Editing a nanobody against a bacterial acyltransferase

A tyrosine flanked by a lysine and an arginine marked the binding site, near the C-terminus of an acyltransferase from Pseudoprevotella muciniphila. The binder was a 121-residue nanobody. All structures and binding outcomes here came from computation, not measurement.

Target sequence: MRCRIDYSGGLEIGQGTHIAWGTYIITHTHGYDHNNAPEPCPLRIGKNVFIGAKVIITPNVATIGDNAMIGTGSVVTKDVPENAVVAGNPARIIKYRELS

Starting nanobody: QVQLVESGGGSVQAGGSLRLSCAASGVDISDYSMGWFRQAPGKQREFVAAIQKKSGKTYYADSVKGRFTITRDNAKNTMYLQMDSLKPEDTAVYYCNADKDDSGGYEDAYWGQGTQVTVSS

Here is the predicted structure of the unmutated complex.
Amino acid sequence: MRCRIDYSGGLEIGQGTHIAWGTYIITHTHGYDHNNAPEPCPLRIGKNVFIGAKVIITPNVATIGDNAMIGTGSVVTKDVPENAVVAGNPARIIKYRELS
Amino acid sequence: QVQLVESGGGSVQAGGSLRLSCAASGVDISDYSMGWFRQAPGKQREFVAAIQKKSGKTYYADSVKGRFTITRDNAKNTMYLQMDSLKPEDTAVYYCNADKDDSGGYEDAYWGQGTQVTVSS
């Protein structure tokens, strides 16, 4: 697996969630001064989320809702609502999916 | 041949209302999840509202929630966007789309050509 997952600030991942290779998840920030102690930025990823390859999830993101989908190569800078499909840099909602 | 045609755009003063229509041909919209997007000059296209084909569940961008209402009339093969309490920042070209694939992929969607909405202060 070639993901870079920083879980030191807190990371929860729901059942059924898939994270494709090359994705970075960042759960800390140092602010603008590298001498500051790391500031945790916990992230909750819901159930049945699909995160494509080479995605970057920045520390600003607190939640990725159930059934969300993040397109390959996206830079996620905001919370992703449940059922949302997001893509791009910065990632934007491109549609909502309907399961079952 | 699938075609989506938006209408109902125009100029209105802030606080006013407009109702956009998206008339479809070549498809039955009951098979599609439908949405509205908008693009202001110099900005990227942004999501406005969506309505799901099966459940009819609706979604709204935070900036329009409580002011805009998406509906569909399958018998008329037309989707609508009721826009109330309009603000100058709602000024944009509004596009409708139709997306059949709900397997979770980024499948091709059909898009209309857009209708201009201008809200003056």

Residues are numbered sequentially along each chain. In the starting model, the binder's framework residues F37, Q44 and F47 rested on target I94, R92 and I93/Y96, respectively. CDR2 met target Y96 and E98, while CDR3 ran past target K95 to a largely nonpolar patch around V85. Each candidate was made by editing the baseline, the best design up to that point, and was compared with it.

1. S55V was predicted to render the binder far less sticky toward the target. The CDR2 serine had hydrogen-bonded to target E98 through both backbone and side chain, whereas the valine candidate had no reliable pose. Valine offers a carboxylate no hydroxyl, which may explain the loss. The starting design remained the baseline.

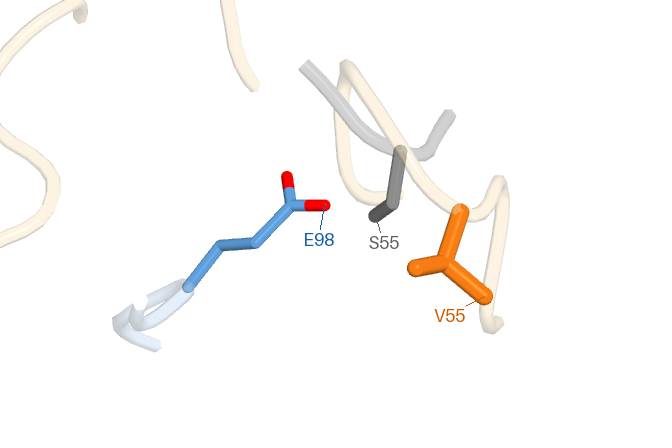
S55V beside target E98, with the old side chain gray, the new one orange and target residues blue. Each close-up shows one of several predicted models, with close polar atoms joined by dashes; only those that persist from model to model count as bonds in the text.

2. Predicted binding strength for G104I/G105S seemed about level with the baseline. In CDR3, G104 had only grazed target M69 and R97, while isoleucine lay against target F50, M69, G71 and V85. S105 kept the glycine's backbone hydrogen bond to target K95, and binder S103 added another. The extra contacts brought no evident advantage, and neither edit was kept.

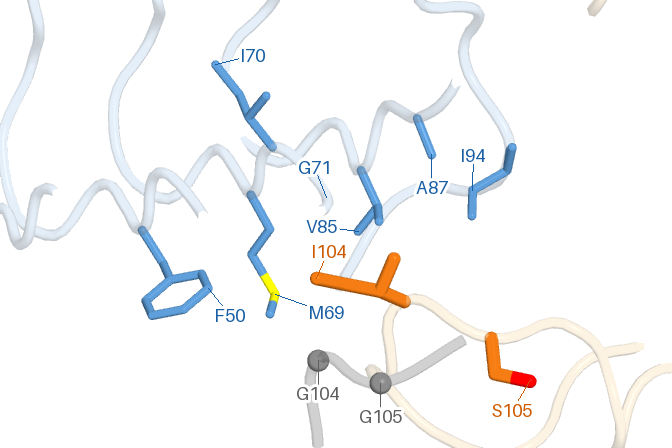
G104I/G105S with target F50, M69, G71 and V85, the old binder overlaid on the new pose.

3. With Y106F, modelled engagement of the target intensified. The CDR3 tyrosine had touched target G71, V85, A87 and I94 and hydrogen-bonded to the G71 backbone. Phenylalanine gave up that bond and A87 but reached M69, so a plain ring may have suited this nonpolar patch better. Elsewhere in the loop, binder D101 traded its backbone bond to target K95 for contacts with R97 and E98, G104 bonded to target R97, and D102 no longer sat near the like-charged target E98. This candidate became the baseline.

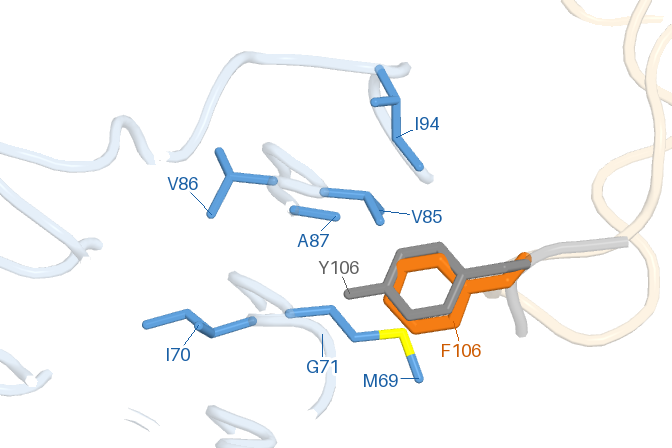
Y106F among target M69, G71, V85, A87 and I94.

4. S103T: predicted binding held roughly steady. This CDR3 serine had no consistent partner, and threonine merely brushed target R97, which binder D101 ceased to lean on. The added methyl group apparently had little to do, and the edit was set aside.

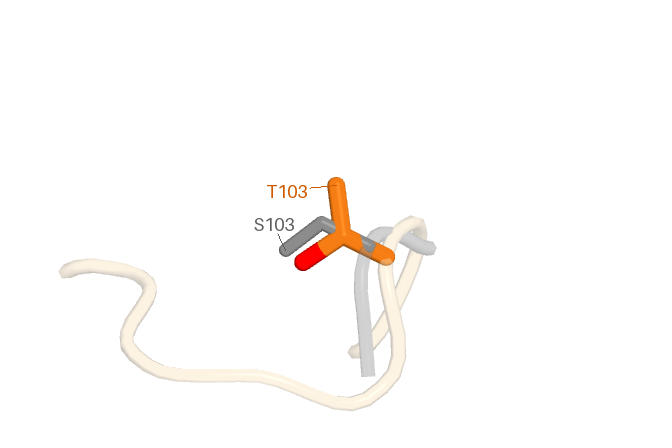
S103T, with no target residue close enough to be drawn.

5. K53H/D99Q/D101H/E107Y made the binder much less sticky in the prediction. In CDR2, the K53 backbone had bonded to target E98. In CDR3, D99 and D101 had formed salt bridges with target K95, which E107 skimmed. No dependable pose emerged for the candidate. Removing three acids around a lysine was a plausible cause, but the four edits could not be separated, and all were dropped.

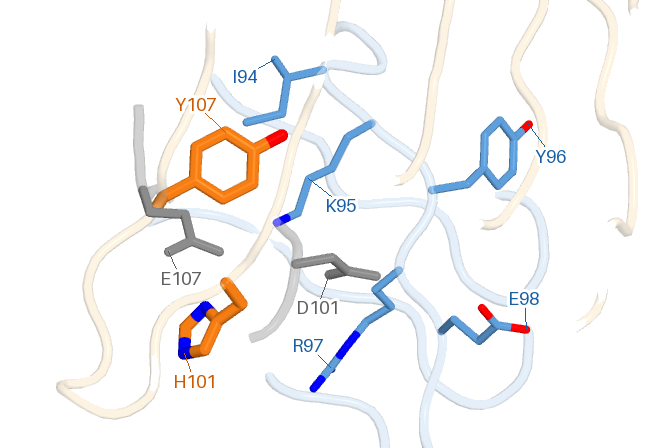
D101H/E107Y near target K95, R97 and E98, the variant overlaid on the earlier design's pose.

6. Computed binding strength for D101L fell far below the baseline. Besides pairing with target K95, the aspartate had rested on R97 and hydrogen-bonded to the E98 backbone. With leucine, the complex could not be modelled with confidence. A nonpolar side chain probably fitted poorly among these charged groups, so aspartate stayed.

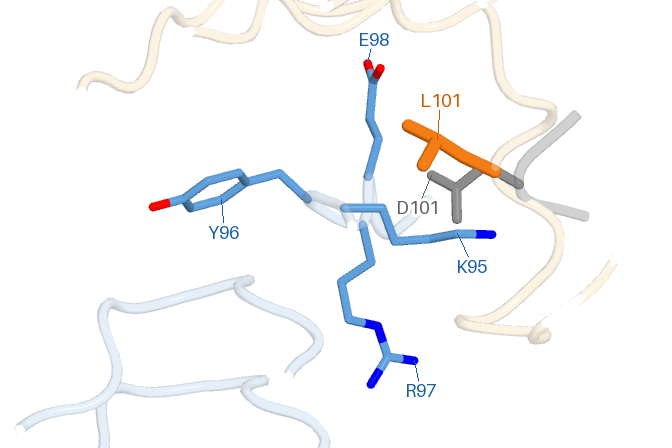
D101L beside target K95, R97 and E98.

7. For K54V/S55T/G104K/G105I, predicted engagement waned sharply. Both CDR2 replacements preserved the bonds to target E98. In CDR3, the backbone bond at position 104 moved from target R97 to K95, and I105 exchanged the glycine's K95 bond for contact with target M69 and V85. Binder D101 lost its salt bridge, and F106 left target M69 and G71. Bulkier neighbors may have displaced the ring, although no single edit could be blamed. None was retained.

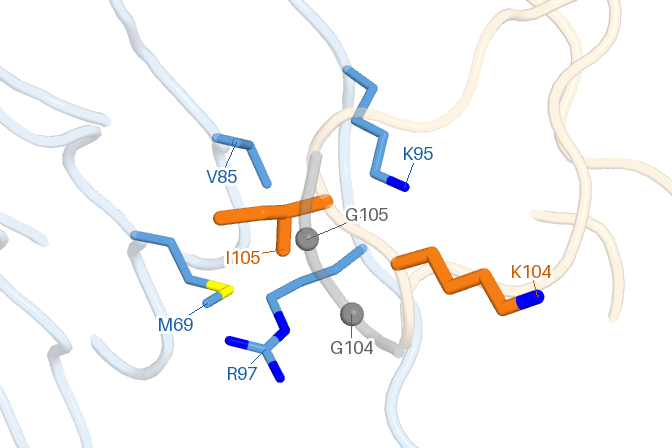
G104K/G105I with target M69, V85, K95 and R97.

8. F106G: binding was predicted to deteriorate. The ring had covered target M69, G71, V85 and I94, and glycine made no lasting contact. The backbone bonds from binder G104 and G105 to target R97 and K95 also disappeared, suggesting that the ring helped hold CDR3 in place. Phenylalanine stayed.

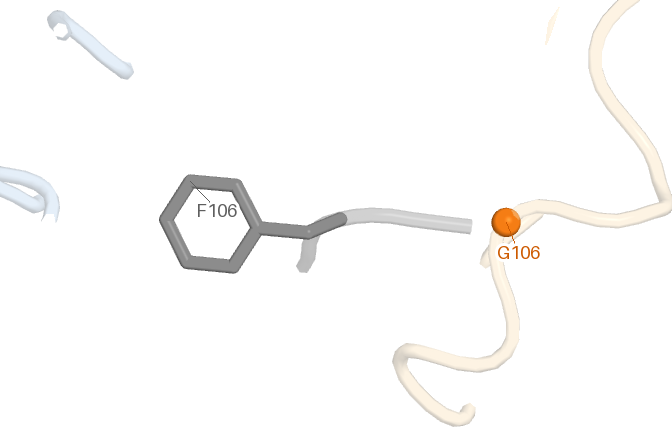
F106G, the old binder overlaid on the new pose, with no target residue close enough to be drawn.

9. Q52L/K57R/G104A/G105S left the binder stickier, according to the model. In CDR2, leucine lost the glutamine's hydrogen bond to the target R97 backbone but lay against Y96 as well as E98. Arginine gave up the lysine's salt bridge to target E82 and only grazed N83 and L99. In CDR3, A104 lost the backbone bond to target R97 and lightly touched the nonpolar patch. The pose shifted, and the backbones of binder D101 and S103 joined that of position 105 in bonding to target K95. Leucine against an aromatic ring and these added bonds were both plausible contributors, but neither was isolated. All four edits entered the baseline.

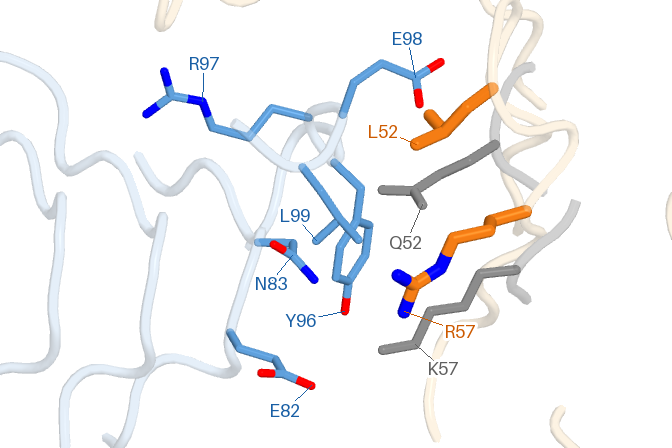
Q52L/K57R with target E82, N83, Y96, R97, E98 and L99.

10. Binding strength for Y59T was expected to be far lower than for the baseline. The CDR2 tyrosine had rested against target Y96, and the threonine candidate yielded no trustworthy pose. A short, branched side chain presumably could not replace the broad face of the ring. The edit was discarded.

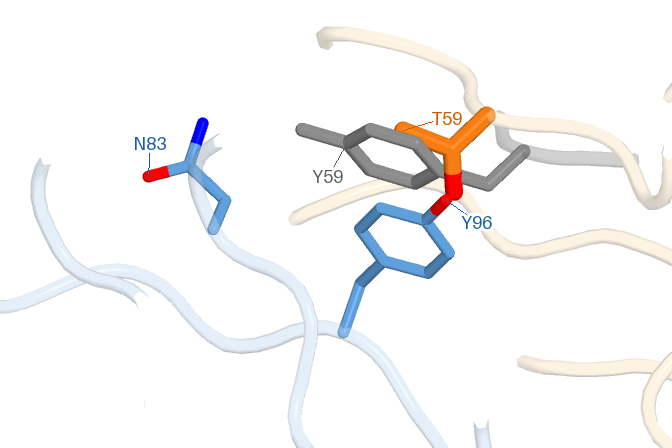
Y59T near target N83 and Y96.

11. Modelled engagement by L52G/K53R/S103T/A104P waned. Glycine lost the leucine's contact with target Y96 and scarcely reached E98. R53 gained a backbone bond and side-chain contact with target E98, while binder K54 stopped leaning on it. T103 kept the bond to target K95, P104 touched target G71, and binder R57 paired with target E82. These gains may have failed to offset the missing leucine, though the combination left the cause uncertain. The baseline stood.

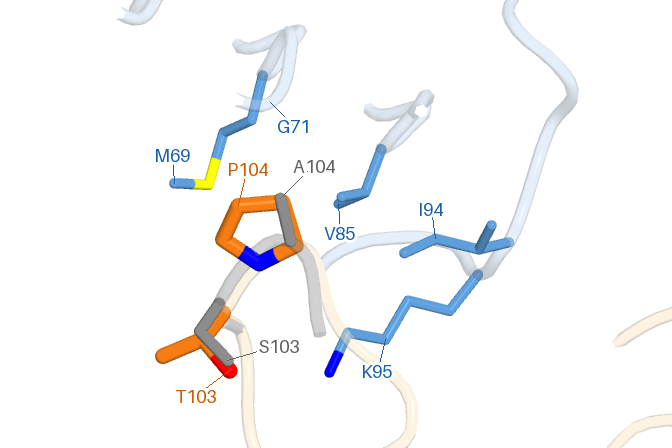
S103T/A104P with target M69, G71, V85, I94 and K95.

12. Y59R: predicted binding deteriorated greatly. Arginine still lay against target Y96, as tyrosine had, and added a salt bridge to target E82, so the contacts alone did not explain the result. Together with the threonine candidate, it suggested that the tyrosine's particular shape and chemistry mattered. Y59 stayed.

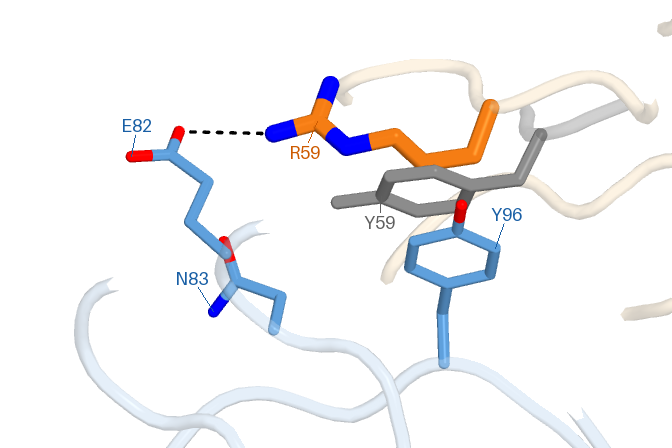
Y59R with target E82, N83 and Y96.

13. L52I/K54R/S55F/Y59F was predicted to make the binder far less sticky. I52 kept the leucine's contacts, and F59 stayed on target Y96 while also touching N83. However, R54 lost steady contact with the target, and F55 barely reached target E98, so the hydrogen bonds from both positions to that glutamate vanished. This was a likely cause, although the effect of removing the Y59 hydroxyl remained unknown. No edit was carried forward.

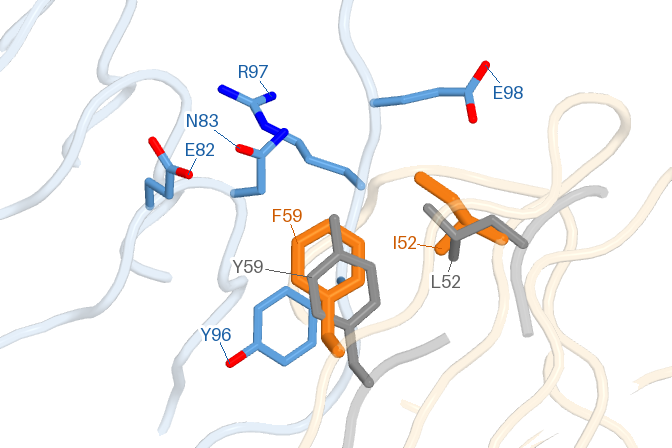
L52I/Y59F with target N83, Y96 and E98.

14. Computed binding strength for S103T, now on the newer baseline, seemed about unchanged. Serine and threonine both bonded to target K95 through the backbone, an interaction that needs no particular side chain. The baseline kept its serine.

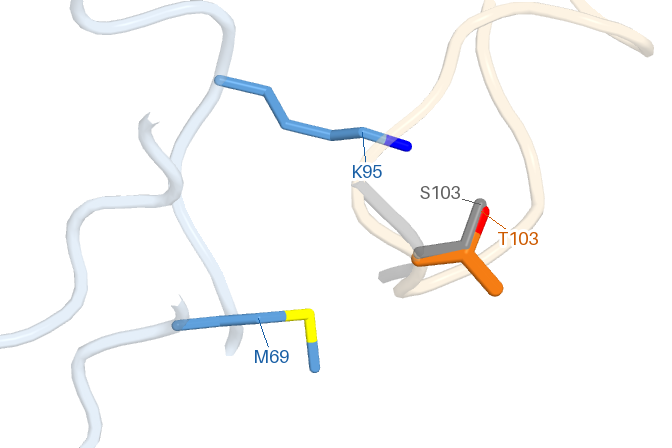
S103T near target M69 and K95.

15. Predicted engagement by D101S/S103T intensified. Serine replaced the aspartate's salt bridge and backbone bond to target K95 with a side-chain hydrogen bond. T103 preserved its backbone bond, and binder F106 lost contact with target K95. Since S103T alone had made little difference, D101S probably supplied the gain, by itself or with the threonine's help. The contacts did not show why, but position 101 apparently could do without a charge if it stayed small and polar. Both edits joined the baseline.

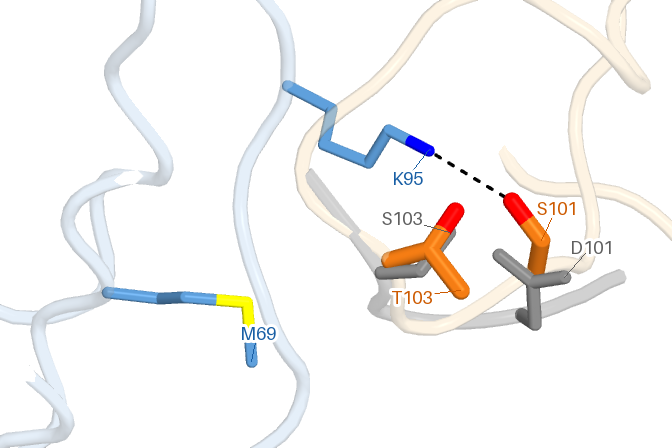
D101S/S103T near target M69 and K95.

16. L52E/K54R/D99P/S101D: modelled binding deteriorated severely. L52 had rested on target Y96 and E98, K54 had held target E98, and D99 and S101 had engaged target K95. The candidate had no credible pose. Glutamate could have repelled target E98, and proline removed a salt-bridging group while constraining the backbone, but their separate effects were unknown. The edits were dropped.

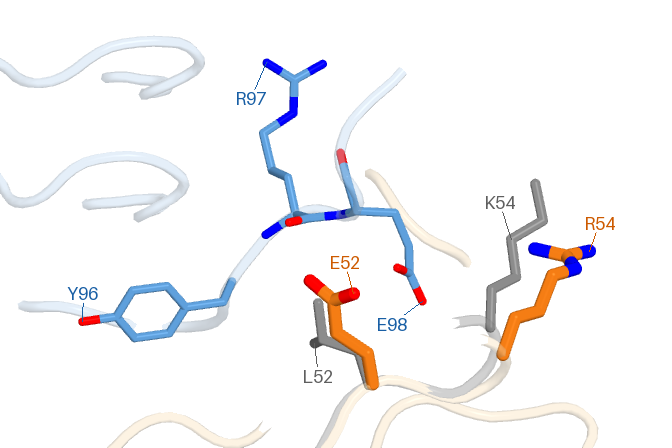
L52E/K54R near target Y96, R97 and E98, the variant overlaid on the earlier design's pose.

The best design overall was candidate 15, carrying Q52L/K57R/D101S/S103T/G104A/G105S/Y106F. It was predicted to bind far better than the starting nanobody, with moderate confidence in the modelled interface.

Final nanobody: QVQLVESGGGSVQAGGSLRLSCAASGVDISDYSMGWFRQAPGKQREFVAAILKKSGRTYYADSVKGRFTITRDNAKNTMYLQMDSLKPEDTAVYYCNADKSDTASFEDAYWGQGTQVTVSS

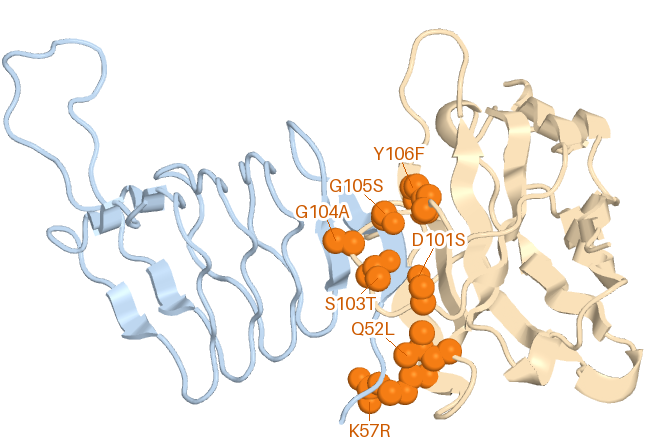
The final complex, with the target pale blue, the binder pale orange and side chains that differ from the start as orange spheres.

The predictions favored a binder that followed the target from R92 to E98, meeting each residue with suitable chemistry. Framework F37, Q44 and F47 covered the start of this stretch. Target Y96 was best served by tyrosine at binder position 59, with leucine at 52 alongside. Target E98 took hydrogen bonds from the backbone of binder K54 and from S55, where a small hydroxyl side chain was favored. Around target K95, the preferred arrangement was aspartate at 99, a small polar residue at 101 and backbone bonds from 103 and 105, with binder D102 pairing with target R97. The nonpolar patch favored phenylalanine at 106, which finally rested on target I94, while A104 met target M69.

The single edits that the predictions disfavored were valine at 55, threonine or arginine at 59, leucine at 101 and glycine at 106. Extra contacts or salt bridges did not in themselves improve predicted binding.